# A helical minibinder for a DUF2249 domain-containing protein

Target, a DUF2249 domain-containing protein from Betaproteobacteria: MNATTIDRIVVPTVPREQRHATIFARFDALAVGGAFEILNDHDPMPLYFQFDQLRAGQFTWDYLQRGPEEFLVRIGRTRAGAAAGAVENCGDDSTSGCACSGT

Starting binder, 85 residues: SEEEYEERVLRTALKMLEFAKRILEQLKEEERRAEGEEAEEIRRLIEELERLIRQLERALEAGDIKEMIRVTSEILDIFLERYGV

The site centres on a target helix carrying Met45, Pro46, Tyr48, Phe49, Gln50 and Asp52, with His42 and Asp43 in the preceding loop and Arg19 nearby. The binder meets it with helix 1, helix 3 and the C-terminal tail. Nothing here has been assayed: all structures and effects on binding are model predictions. Each candidate is built on the best design so far, the parent, and compared with it.

## The C-terminal tail

R33H+V85P is expected to enhance affinity and becomes the parent. Binder position 33 has no steady target contact with either side chain. In the tail, Val85 rests against the target's Arg19, whereas Pro85 makes a backbone hydrogen bond to it, perhaps helped by proline's rigidity. Elsewhere, the binder's Thr12 gains a hydrogen bond to Asp52 and its Lys15 settles on Tyr48 and Phe49, while its Glu81 and Tyr83 lose backbone hydrogen bonds. Neither substitution is tested alone, so the credit cannot be divided.

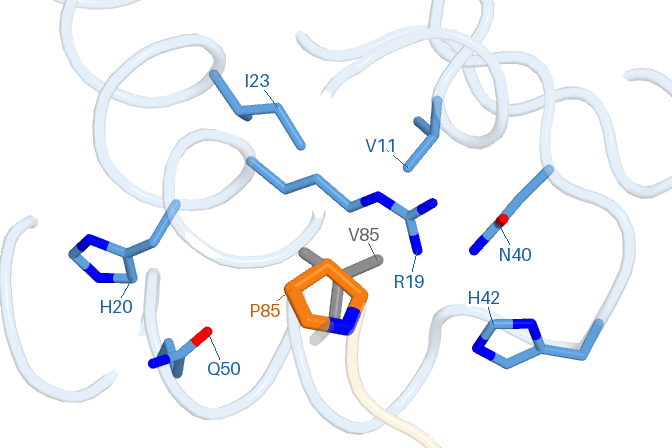
V85P near target Arg19, His20 and His42, with the old side chain gray, the new one orange and target residues blue. Dashes in these pictures mark polar contacts in a single prediction; the text counts only contacts that most of the models share.

## Helix 1 and the patch around Phe49

With K15Q+L80E, the modelled interface deteriorates sharply, and no reliable binding pose emerges. In the parent, Lys15 lies on the target's Tyr48 and Phe49, and Leu80 of helix 3 covers Pro46 and Gln50. Glutamine shortens the first side chain and glutamate puts a charge in place of a greasy contact; either could be responsible.

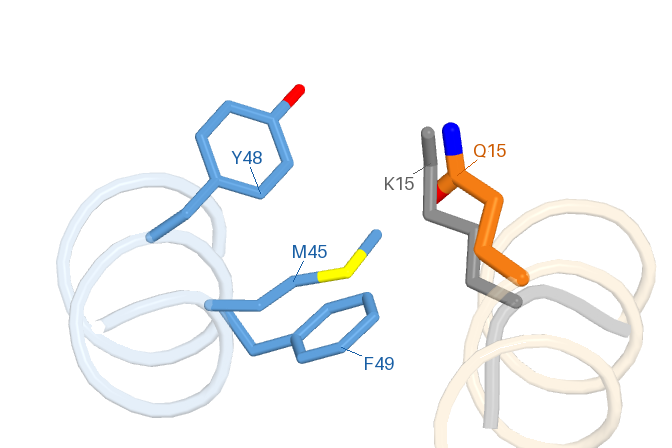
K15Q beside target Met45, Tyr48 and Phe49.

T12Y is predicted to be deleterious. The parent's small Thr12 fits against the target's Phe49 and hydrogen-bonds to Asp52. The tyrosine variant cannot be placed with confidence, possibly because the ring needs more room than this spot offers.

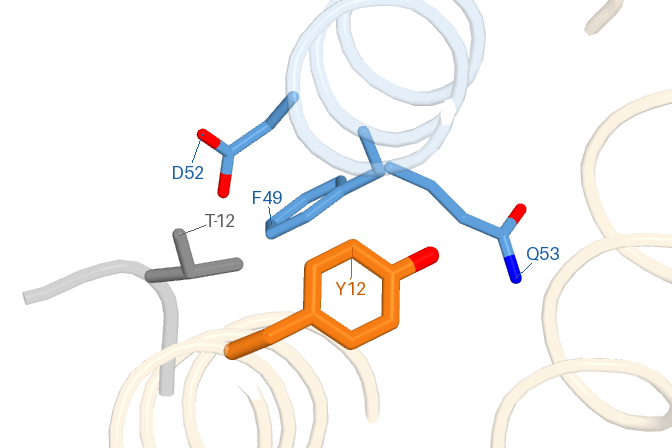
T12Y beside target Phe49, Asp52 and Gln53.

K15E is expected to reduce affinity greatly, and its pose is uncertain. Lysine's long hydrocarbon stem suits the target's Tyr48 and Phe49 rings. Glutamate is shorter and oppositely charged, and this parent appears unable to accommodate the difference.

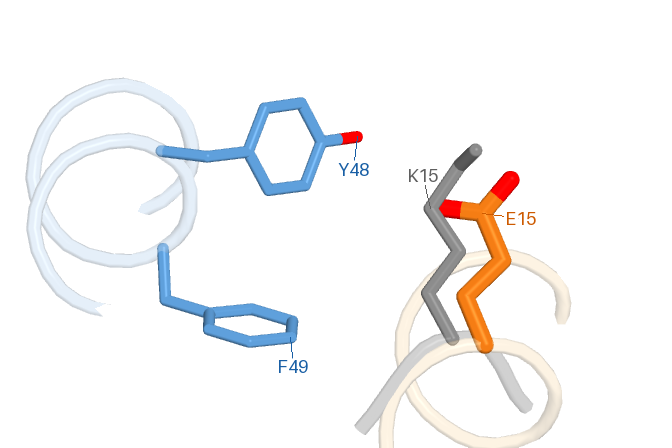
K15E laid onto the parent's pose, near target Tyr48 and Phe49.

For F19M, the prediction is strongly deleterious. The binder's Phe19 sits against the target's Asp43, Met45 and Pro46, while the methionine variant finds no dependable pose. Methionine is still hydrophobic, which suggests that the flat, rigid shape of the ring matters.

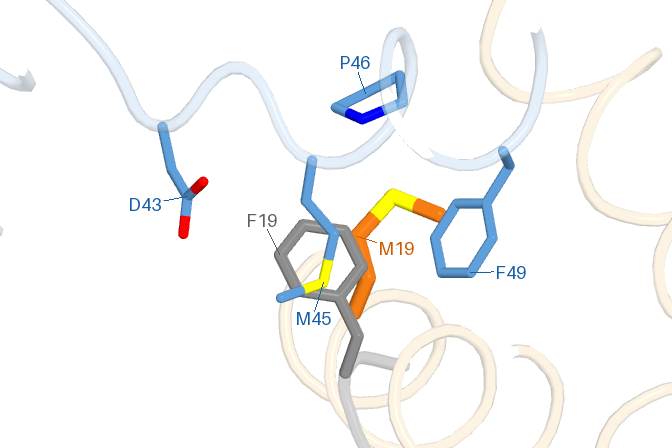
F19M among target Asp43, Met45, Pro46 and Phe49.

The modelled interface also deteriorates with F19Q+F79Y. Both binder phenylalanines touch the target's Pro46 in the parent, Phe79 doing so from helix 3. Removing one ring and adding a hydroxyl to the other makes this contact more polar, a plausible cost, although the pose is too doubtful to show which substitution matters.

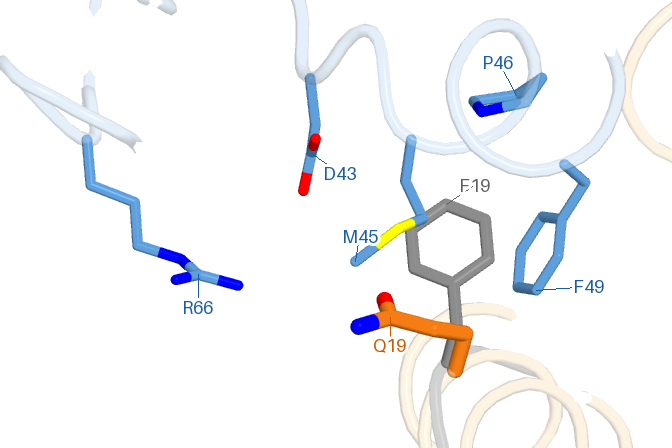
F19Q laid onto the parent's pose, near target Asp43, Met45 and Pro46.

M16F+F19Y is expected to reduce affinity and yields no trustworthy pose. The parent's Met16 leans on the target's Phe49, one helical turn from Phe19. Enlarging both binder side chains together may crowd the patch.

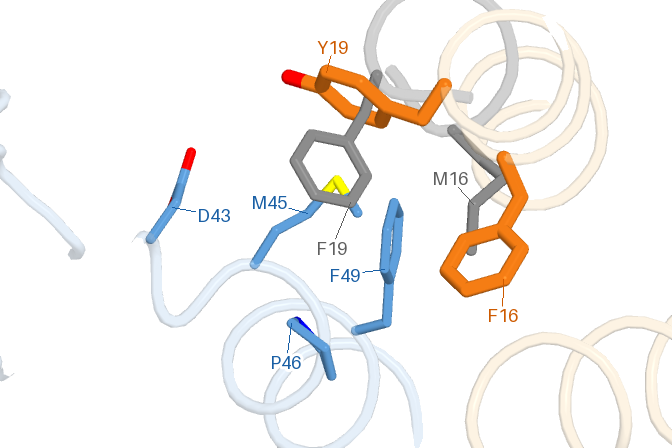
F19Y and M16F facing target Asp43, Met45, Pro46 and Phe49.

F19Y alone is predicted to be beneficial and is carried forward. The binder shifts, and Tyr19 keeps the contacts with the target's Met45 and Pro46 while exchanging Asp43 for Phe49. The binder's Glu81 also regains a backbone hydrogen bond to Arg16. The new hydroxyl has no evident partner, so the gain may come from how the ring seats. The result points to M16F, alone or in combination with tyrosine, as the liability in the previous candidate.

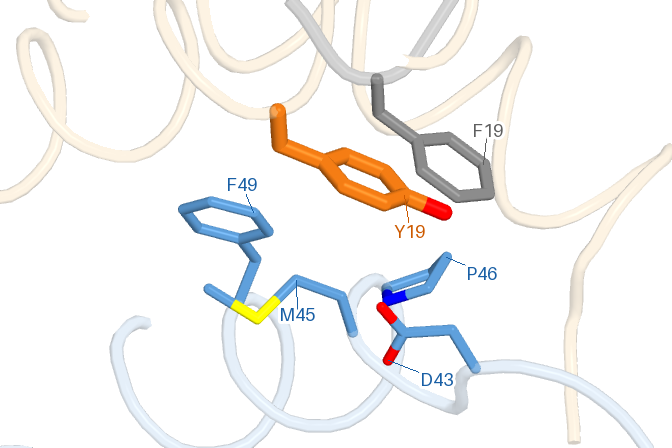
F19Y against target Asp43, Met45, Pro46 and Phe49.

K15E+E31L+T72A is expected to reduce affinity severely, with no convincing pose. The binder's Glu31 and Thr72 make no lasting target contact in the parent, whereas Lys15 spans Met45, Tyr48 and Phe49. Given its earlier result, K15E is the likeliest cause, but the other substitutions are not cleared.

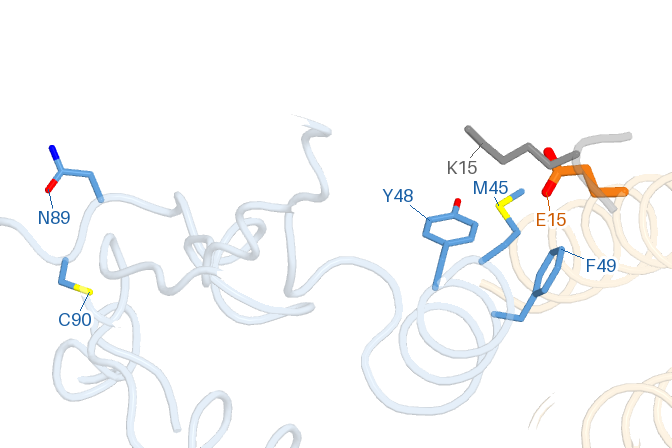
K15E near target Met45, Tyr48 and Phe49.

## Helix 3 and the periphery

Y5D is predicted to be neutral, and the parent stays. Near the start of binder helix 1, neither tyrosine nor aspartate holds a steady contact with the target, which probably explains why such a different side chain matters so little.

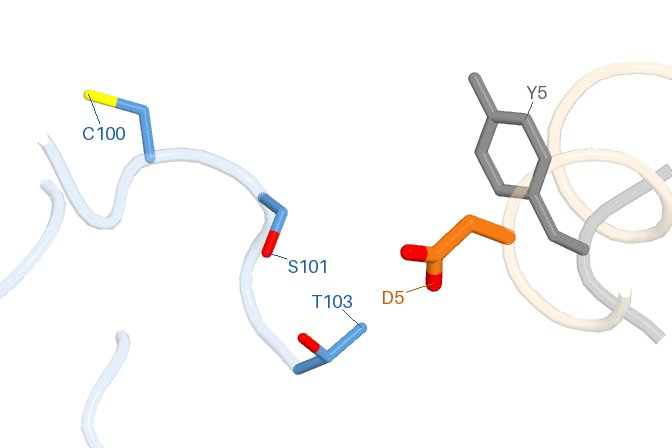
Y5D with target Cys100, Ser101 and Thr103.

With Y5D+F79L+Y83F, the modelled interface improves, and all three substitutions pass to the new parent. Asp5 remains out of contact. In helix 3, Leu79 only grazes the target's Pro46, where Phe79 was packed. Phe83 gives up Tyr83's backbone hydrogen bond to His42 and lightly brushes His42, Asp43 and Pro46. The pose shifts, bringing the binder's Leu76 onto Gln50 and breaking the salt bridge from its Arg8 to Asp52. Since Y5D alone is neutral, the trimmed helix 3 side chains probably allow a better fit, though their roles cannot be separated.

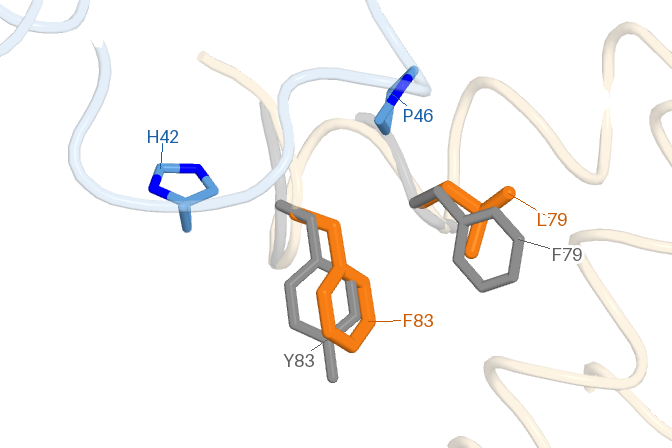
Y83F and F79L near target His42 and Pro46.

L76F+F83Y is predicted to be deleterious. The binder's Phe76 touches the same target residues as Leu76 (Pro46, Phe49 and Gln50), and Tyr83 restores the backbone hydrogen bond to His42. However, the binder's Leu80 comes away from Pro46 and Gln50. The added bulk may prop helix 3 off the surface, at a cost that the recovered bond does not repay.

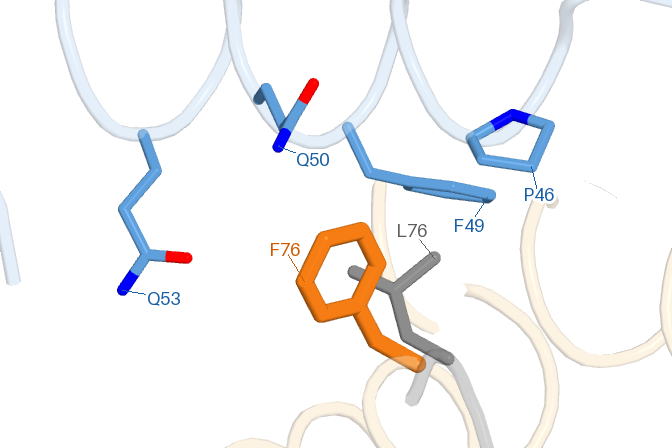
L76F against target Pro46, Phe49, Gln50 and Gln53.

R54P is expected to enhance affinity and is kept. Position 54 lies in binder helix 2 and has no steady target contact before or after. In helix 1, the binder's Lys15 picks up Met45 and its Arg22 forms a salt bridge with Asp43. Proline usually disrupts helices, so it may alter how the bundle sits, but the local contacts do not explain the gain.

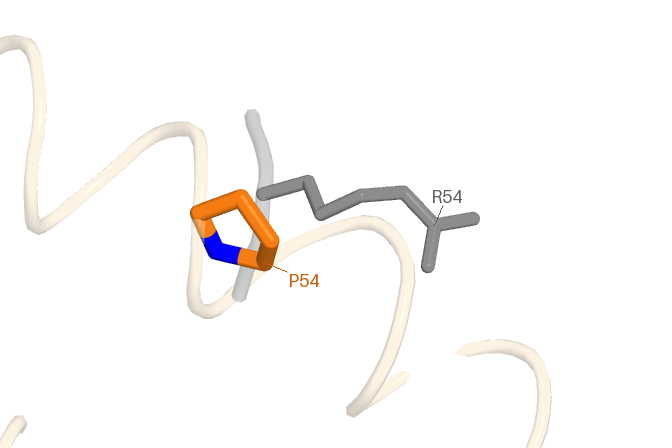
R54P, with no target residue close enough to draw.

## Helix 1 beside Tyr48 and Asp52

T12V+K15E leaves predicted affinity about unchanged and is not adopted. The binder's Val12 still touches the target's Phe49 and Asp52 but cannot make threonine's hydrogen bond. Glu15 loses Met45, stays on Tyr48 and Phe49, and hydrogen-bonds to Tyr48. The binder's Leu79 closes onto Pro46, while its Arg22 loses the salt bridge. Glutamate is therefore tolerated at position 15 in this setting; whether Val12 or the intervening changes permit it is unresolved.

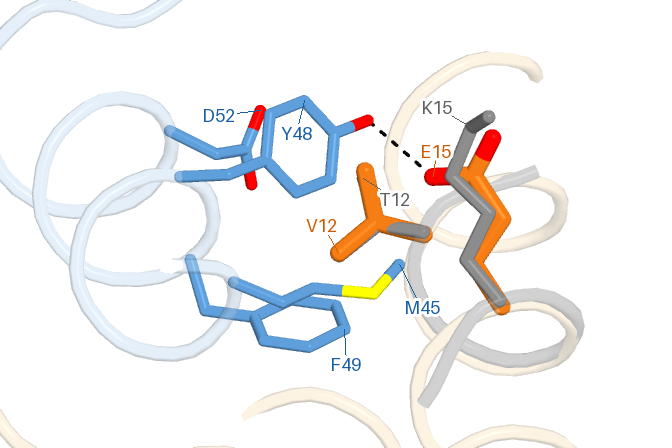
K15E and T12V facing target Met45, Tyr48, Phe49 and Asp52.

On its own, T12V is predicted to be neutral, so the parent is retained. Valine has nearly the shape of threonine and preserves the packing on the target's Phe49 and Asp52. The hydrogen bond disappears, as does the contact between binder Lys15 and Met45, suggesting that fit matters more at position 12 than the hydroxyl does.

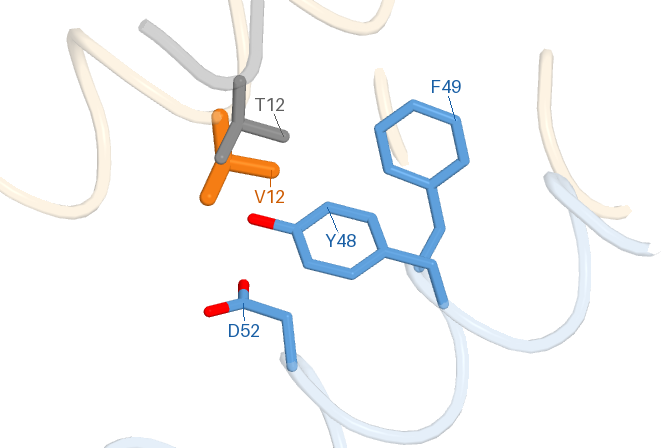
T12V beside target Tyr48, Phe49 and Asp52.

The modelled interface deteriorates markedly with T12K. Lysine might seem a natural partner for the target's Asp52, but Lys12 loses that contact altogether and touches only Phe49. The binder's Lys15 leaves Met45 and its Arg22 leaves Asp43, although Pro85 gains a contact with Leu47. As with tyrosine, the side chain is probably too large for the spot.

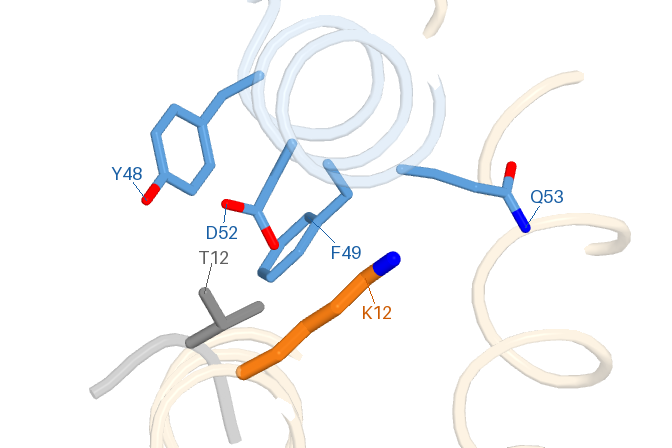
T12K near target Tyr48, Phe49, Asp52 and Gln53.

## The interface as a whole

The best design is the R54P candidate, which carries Y5D+F19Y+R33H+R54P+F79L+Y83F+V85P relative to the start. Its modelled interface is confident, and it is expected to bind far better than the starting binder.

Final binder: SEEEDEERVLRTALKMLEYAKRILEQLKEEERHAEGEEAEEIRRLIEELERLIPQLERALEAGDIKEMIRVTSEILDILLERFGP

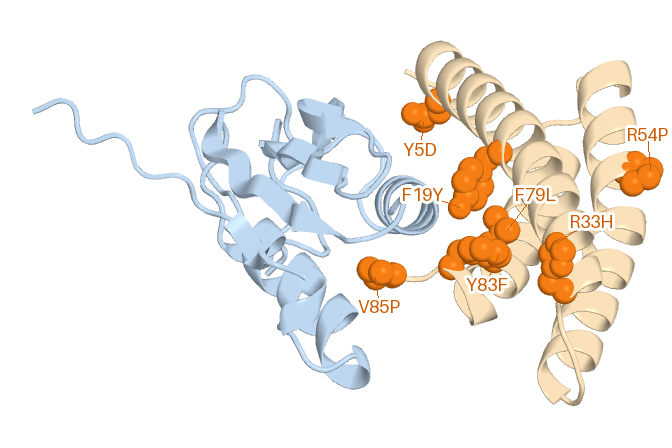
The final complex, with the target pale blue, the binder pale orange and side chains that differ from the start as orange spheres.

The predictions favor a binder that covers the target's Met45, Pro46 and Phe49 with closely fitting, largely nonpolar side chains. In binder helix 1, that means a small branched residue at position 12 (threonine or valine), methionine at 16, and an aromatic ring at 19, with tyrosine preferred. Lysine is the safest choice at 15, across the target's Tyr48 and Phe49, since glutamate is tolerated in only one setting. In helix 3, the favored arrangement has leucines at 76 and 80 over Pro46 and Gln50, along with Leu79 and Phe83.

Polar contacts line the edge of the final model: binder Arg22 with Asp43 (though it also lies near the like-charged Arg66), Ser73 with Gln53, and backbone hydrogen bonds from Gly84 to His42 and Pro85 to Arg19. The predictions argue against long or bulky residues at 12 and against losing the ring at 19. Less firmly, because these substitutions appear only in combinations, they also disfavor phenylalanine at 16 or 76 and a negative charge at 80.